Minibinder edits against a Devosia plasmid stabilization protein

The starting design was a 90-residue minibinder that sat with its first and fourth helices against a plasmid stabilization protein from Devosia. All structures and binding outcomes here were computed, and none was measured.

Target sequence: MRVHWTNRASLDLVRLEEFLSGKSQQVAARVVQALISAPNRLLEYPRAGERIEDTGEVELRRLFVDTYEIQYEVLPDQIRVARVFHMREER

Starting binder: MSSLEESLFLLVQIVFLAHQSVYLSRRGIRKLLRAIRQEISLEELMRLAKRVVREASGSYYDEDEDEEDFRELVEEVYRRVRRRLRRAAA

Predicted structure:
């Protein structure tokens, strides 16, 4: 079982990193490092996140990391990271 | 290590996660960043990037089947790193 990052999730991360690093490179490094590391826990605990939808075809879940949300799918042979975004809380 | 260097490390890591789902070693990323700073040719950067990815993912990675996609990945990393370096110099 492995972690797969979709193109959309990767773009979310790149945009987030650019936004945060424009304000503080220290904050950007801390937040982005936590976000790229968090899905690895899901290899051991795939259902640690909250279920979002019950489509019967795709098991979509969300994992909270600080004030950010990682949306991911549980598939038979992989964890697929679908989106990464802020929970609409800004400082 | 400087905040700029940390930022560049994460940028390289993010892009390679996006396209290859591979966690590169810090040493591998350092080699790529050094090469980009030295402005080596795209062909040489491609060869280095393939070695770095192979070291991270093991001997079973087959870059040849996705050469065009891998080239786009390497070009994207180059452009983004160069842009950040230019902004830091301003």
């Amino acid at each position: 079982m492995r972690v797969h990052w979709t193109n959309r999730a990767s773009l979310d991360l790149v945009r987030l990193e650019e936004f945060l690093s424009g304000k503080s490179q220290q904050v950007a490094a801390r937040v982005v490092q936590a976000l790229i590391s968090a899905p690895n826990r899901l290899l051991e605990y795939p259902r640690a996140g909250e279920r979002i939808e019950d489509t019967g075809e795709v098991e979509l879940r969300r994992l909270f990391v600080d004030t950010y949300e990682i949306q991911y799918e549980v598939l038979p042979d992989q964890i697929r990271v679908a989106r990464v975004f802020h929970m609409r809380e800004e400082r | 290590m400087s905040s700029l260097e940390e930022s560049l490390f994460l940028l390289v890591q993010i892009v390679f996660l996006a396209h290859q789902s591979v966690y590169l070693s810090r040493r591998g990323i350092r080699k790529l960043l050094r090469a980009i700073r030295q402005e080596i040719s795209l062909e040489e950067l491609m060869r280095l990037a393939k070695r770095v990815v192979r070291e991270a993912s093991g001997s079973y990675y087959d870059e040849d089947e996705d050469e065009e996609d891998f080239r786009e990945l390497v070009e994207e990393v180059y452009r983004r790193v160069r842009r950040r370096l230019r902004r830091a110099a301003a």

Along binder helix 1, S3 and L4 met target Q25, L10 lay on target A29 and Q33, and A18 on target S10. Binder I14 and L17 covered a largely hydrophobic target patch of W5, L13, V14, V32 and I36. From helix 4, binder R80 and R83 formed salt bridges with target E18, and R84 with target E17. Each step edited the best design so far, called the template.

Step 1, A18R with S59E, was a large predicted improvement on the starting design and became the template. Binder A18 had rested on target S10, whereas the longer arginine brushed target H4, W5 and N7. Loop position 59 made no steady contact before or after. Such light contacts did not explain the gain, and neither edit was tested alone.

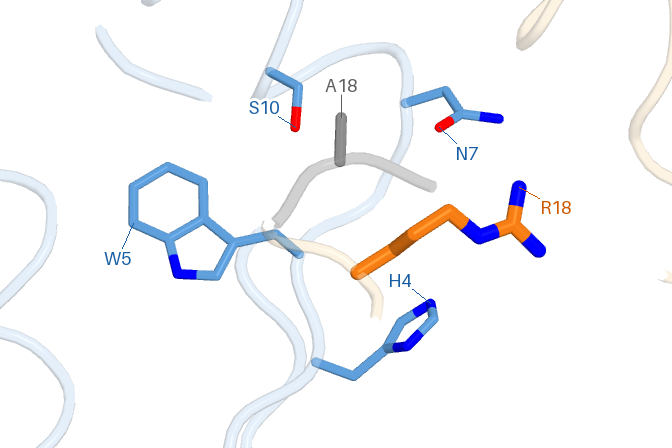
Binder edit A18R near target H4, W5, N7 and S10, with the old side chain gray, the new one orange and target residues blue. The close-ups each come from a single predicted structure, whose polar contacts are dashed; the description keeps to bonds found in a majority of the models.

In step 2, the modelled effect of R18K, Q20R, L73F and R80K was much weaker binding. The pose shifted, with binder K18 on target S10 and R20 grazing target R2. Binder position 73 lost its packing on target S10 and L11, and position 80 lost target V14 and the E18 salt bridge. New hydrogen bonds from binder S21 and Y23 to target W5 apparently could not make up for helix 4's losses.

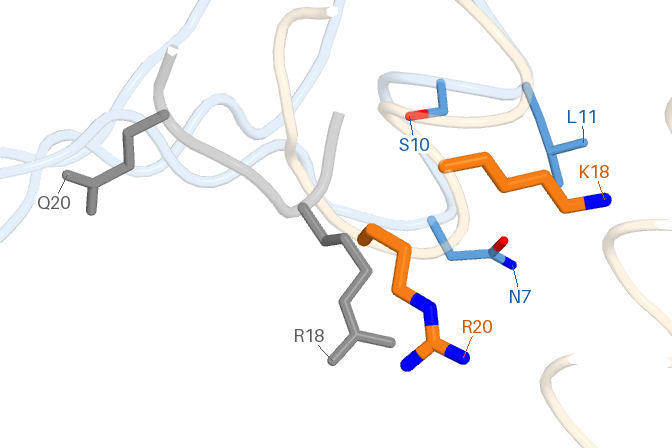
R18K and Q20R near target N7, S10 and L11, with the old binder laid onto the new pose.

Step 3, S21G with D64L, was flagged as probably far looser than the template. Neither binder loop residue had held a steady contact, and the variant could not be placed reliably, so contacts offered no explanation. A more flexible glycine or an exposed leucine might have unsettled the binder itself.

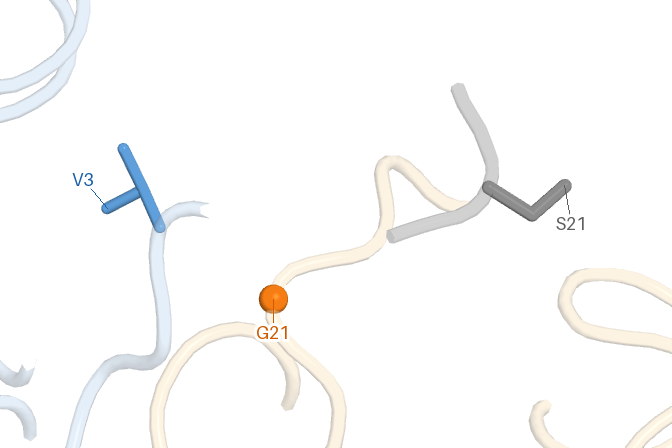
S21G near target V3, with the variant laid onto the earlier design's pose.

Carrying L17F, R18L, Q20W and D69Q, the step 4 binder had a much weaker predicted interaction. Its placement was uncertain. Binder L17 had packed on target W5 and I36, while R18, Q20 and D69 had touched the target only lightly. Two new aromatic rings may have crowded the end of helix 1.

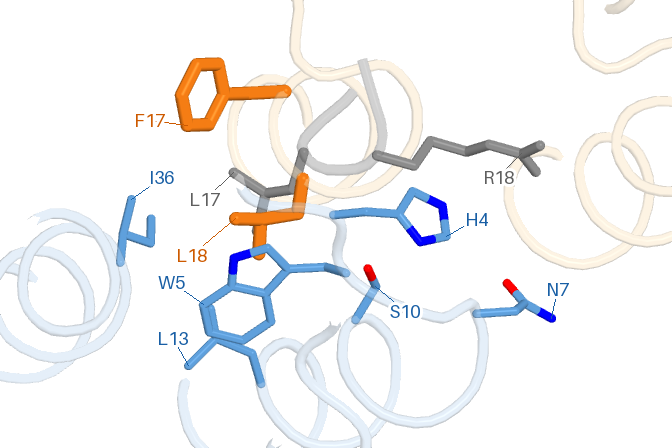
R18L and L17F near target H4, W5, N7, S10, L13 and I36.

With I14L and D64L in step 5, the modelled grip loosened sharply. Binder I14 had fitted against target S10, L13 and V14, and no trustworthy pose remained. Leucine branches differently and may have fitted less well, but D64L, shared with step 3, could also have been responsible.

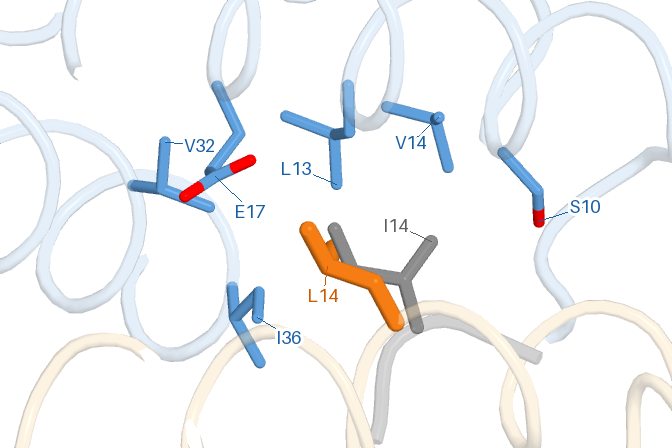
I14L near target S10, L13, V14, E17, V32 and I36.

In step 6, R18F, E76N, R83F and R84I were predicted to make the binder stick far less tightly. Binder E76 had lain on target L11, R83 had paired with target E18, and R84 with target E17 and E18. No dependable pose emerged, but uncharged replacements could not have kept those salt bridges, a plausible cost.

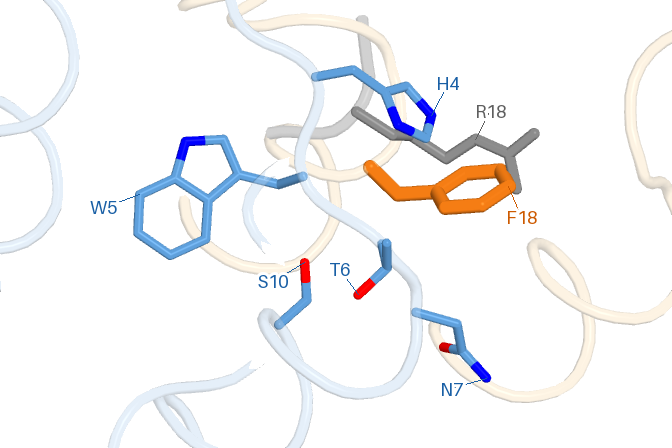
R18F near target H4, W5, T6, N7 and S10.

Step 7, R18L with R80K, was a large computed regression. The binding position was unresolved. Binder R18 had skimmed the target's H4 to N7 stretch, and R80 had packed on target V14 while pairing with E18. Lysine kept the charge but lacked arginine's broad hydrogen-bonding group, which may have mattered, as may the loss of polarity at 18.

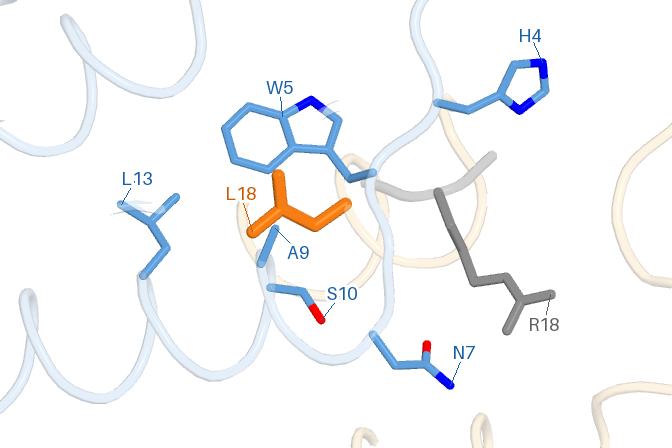
R18L near target H4, W5, N7, A9, S10 and L13.

The predicted effect of Q13Y, L17R, R80Y and R84K in step 8 was greatly reduced engagement. Binder Q13 had had no steady partner, but the other edits put a charge where L17 had met target W5 and I36 and replaced two arginines facing target E17 and E18. Either could have hurt, and without a credible pose the cause stayed open.

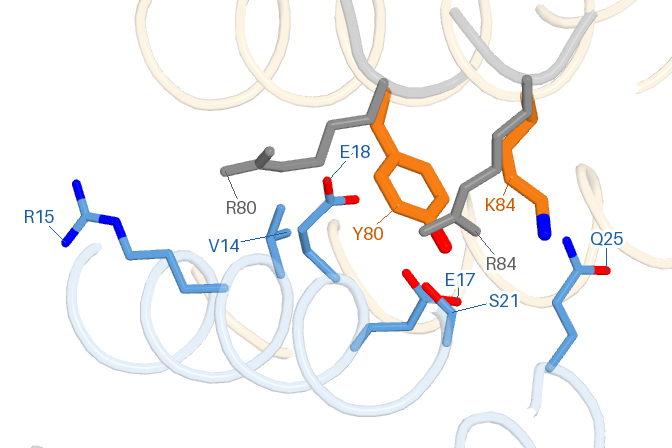
R80Y and R84K near target V14, R15, E17, E18, S21 and Q25, with the variant laid onto the earlier design's pose.

Step 9, combining R18K, L73I, R83K and R84N, was also expected to bind much more loosely. It had no settled placement. Binder L73 had packed on target S10 and L11, and R83 and R84 had served the target's glutamate pair. Asparagine at 84, short and neutral, probably could not do that job.

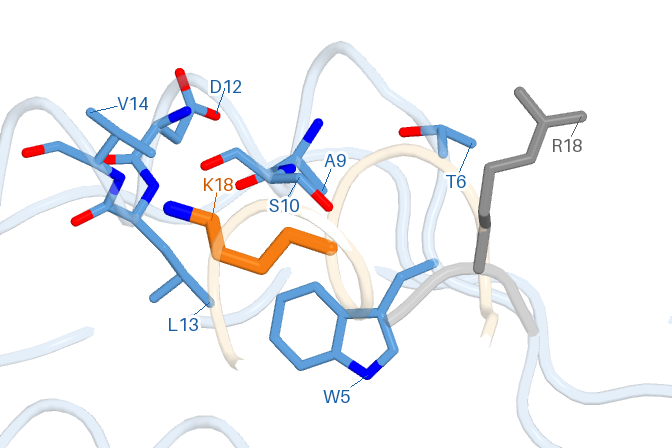
R18K near target W5, T6, A9, S10, D12, L13 and V14, with the variant laid onto the earlier design's pose.

With D69N and E76W, the step 10 binder formed a far weaker modelled interaction than the template. Binder D69 had grazed target N7, and E76 had rested on target L11. Tryptophan might seem a natural partner for leucine, yet no reliable pose resulted, perhaps because of its bulk or the two lost negative charges.

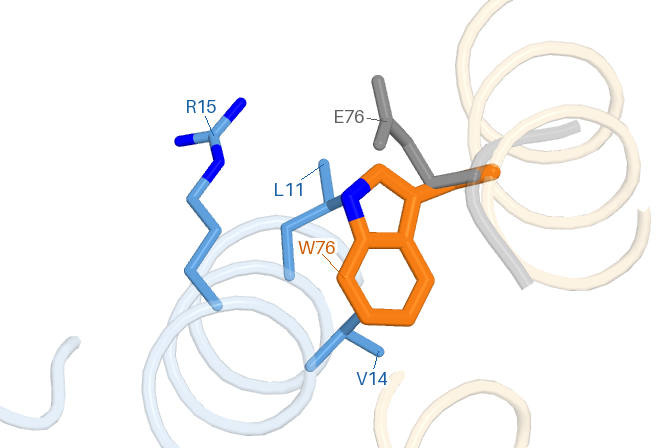
E76W near target L11, V14 and R15, with the variant laid onto the earlier design's pose.

Under L17S and R18H in step 11, the predicted hold slackened greatly. The pose was uncertain. A small polar serine would probably leave target W5 and I36 poorly covered, and histidine lacked the reach with which binder R18 had brushed target H4, W5 and N7.

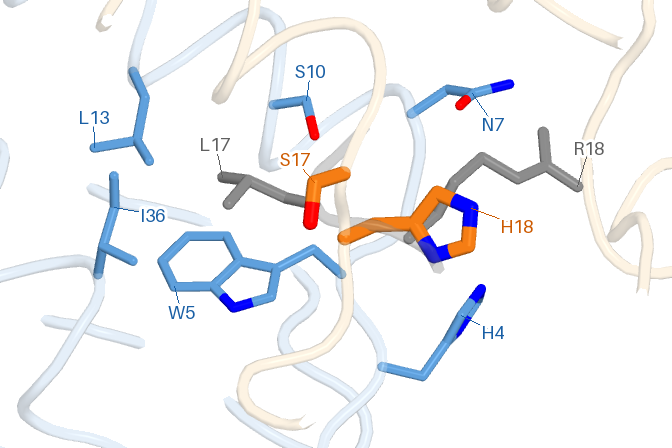
R18H and L17S near target H4, W5, N7, S10, L13 and I36.

In step 12, E6V and I14T made the binder adhere much less well in the prediction. Binder E6 had made no steady contact, which left I14T the likelier cause, though the variant could not be positioned with confidence. Threonine kept the branching but brought less hydrophobic surface, and a hydroxyl, to target L13 and V14.

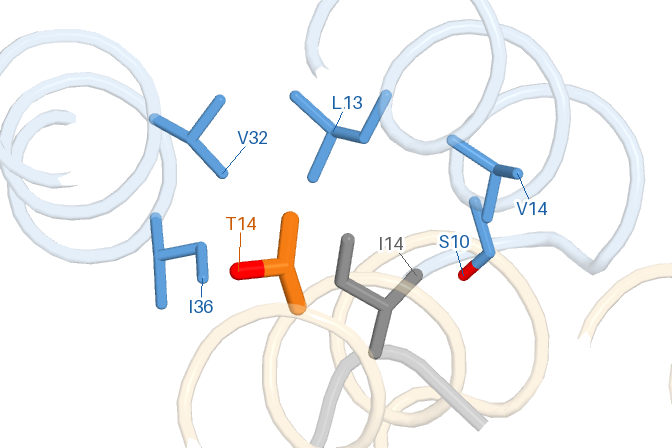
I14T near target S10, L13, V14, V32 and I36, with the variant laid onto the earlier design's pose.

Step 13, L10V, S57A, Y60D and R79E, was a predicted improvement, and all four edits entered the template. Binder L10 had packed on target A29 and V32, and the smaller valine added Q33. Binder D60 now grazed target R2, an opposite charge, while positions 57 and 79 still made no steady contact. The pose shifted, bringing binder S3 onto target Q26, Q13 onto target I36 and I14 onto target E17. Binder I14 left target S10, and binder E72 left target L11. Valine may have let helix 1 settle differently, but no edit was isolated.

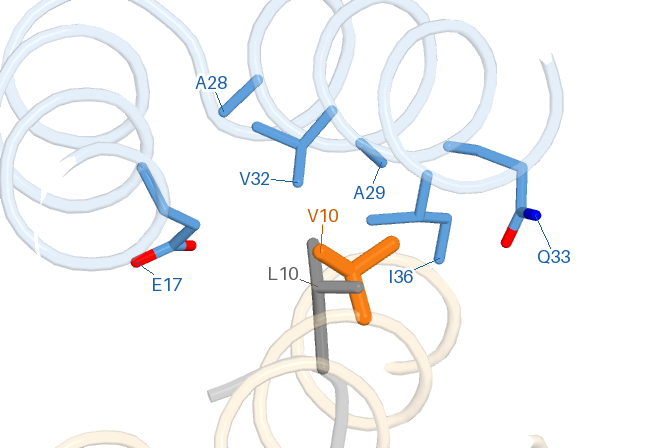
L10V near target E17, A28, A29, V32, Q33 and I36.

In step 14, the computed effect of S3T, I14W, S21Y and R80M was a steep drop from the new template. No convincing pose was found. Tryptophan was probably too large for binder I14's place against target L13, V14 and E17, and methionine could not keep the salt bridge to target E18. The other edits altered binder S3, on target Q26, and S21, now hydrogen-bonded to the backbone of target W5.

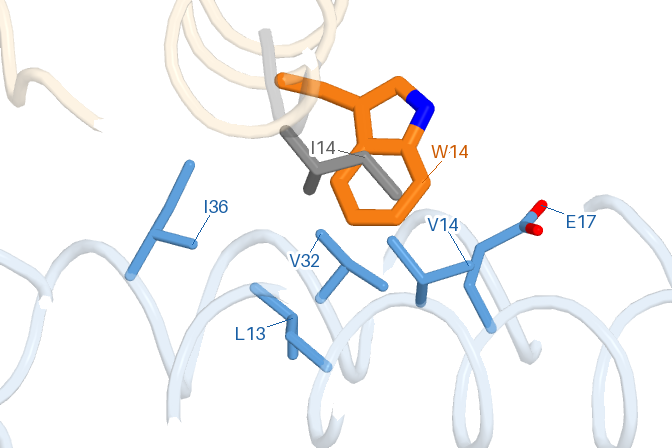
I14W near target L13, V14, E17, V32 and I36.

Step 15, L17F, Q20L, R83K and R84Y, was flagged as likely to bind far more weakly. Its placement was doubtful. Binder Q20 had made a backbone hydrogen bond to target R2, and R83 had only brushed target E18. Likelier costs were a rigid ring at 17 against target W5 and I36, and the loss of binder R84's charge opposite target E17.

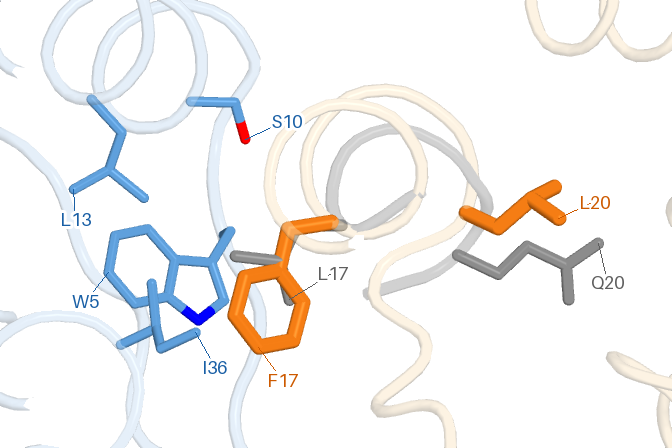
L17F and Q20L near target W5, S10, L13 and I36, with the variant laid onto the earlier design's pose.

Carrying S3W, L11H, Y23Q and R84H, the step 16 binder engaged the target much more weakly in the model. Binder positions 3 and 11 kept their partners, target Q26 and E17. Binder Q23 still touched target I36 but lost the tyrosine's hydrogen bonds to target W5 and the I36 backbone. The salt bridges from binder 84 and 80 to target E17 and E18 also disappeared. These polar losses probably outweighed new contacts with target R2, S10 and L11.

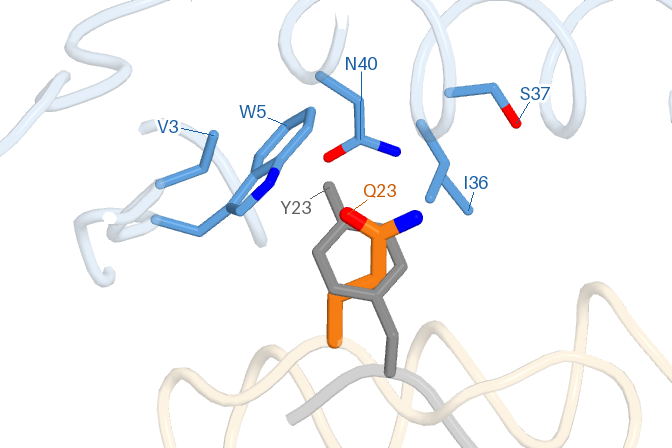
Y23Q near target V3, W5, I36, S37 and N40.

With L11F and I14V in step 17, the expected grip loosened greatly. No reliable pose remained. Binder L11 had only skimmed target E17, whereas I14 had packed on target L13, V14 and E17. Valine may have underfilled that space, although the added ring could also have interfered.

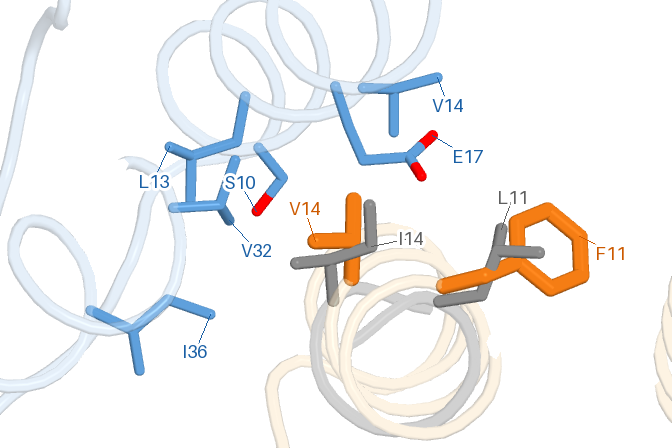
I14V and L11F near target S10, L13, V14, E17, V32 and I36.

The best design overall came from step 13 and carried L10V, A18R, S57A, S59E, Y60D and R79E. It had a confidently modelled interface and was predicted to bind far better than the start.

Final binder: MSSLEESLFVLVQIVFLRHQSVYLSRRGIRKLLRAIRQEISLEELMRLAKRVVREAAGEDYDEDEDEEDFRELVEEVYERVRRRLRRAAA

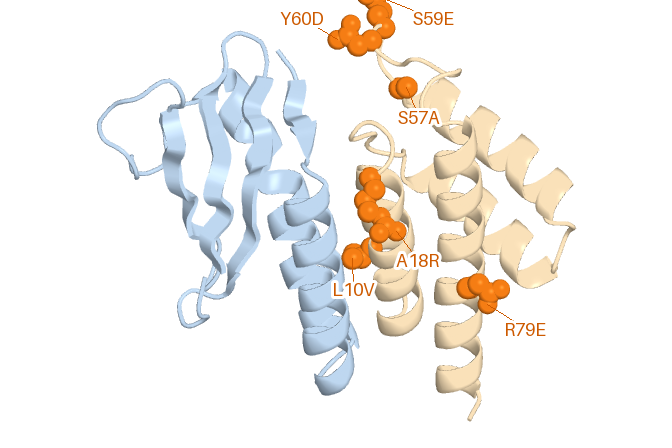
The whole final complex, with the target pale blue, the binder pale orange and side chains that differ from the start as orange spheres.

Because edits always came in groups, the preferences at single positions were inferences. The predictions favored medium-sized aliphatic side chains along binder helix 1, with V10 on target A29, V32 and Q33, I14 on target L13 and V14, and L17 on target W5 and I36. They also favored arginine at binder 18, finally resting on target S10, and a following loop in which Q20, S21 and Y23 hydrogen-bonded to target R2, W5 and I36. Those loop bonds seemed insufficient without helix 4, where binder R80 and R84 paired with target E18 and E17. The changes to avoid were larger, smaller or polar residues at binder 14 and 17, loss of the tyrosine at 23, and replacement of the interface arginines, even by lysine.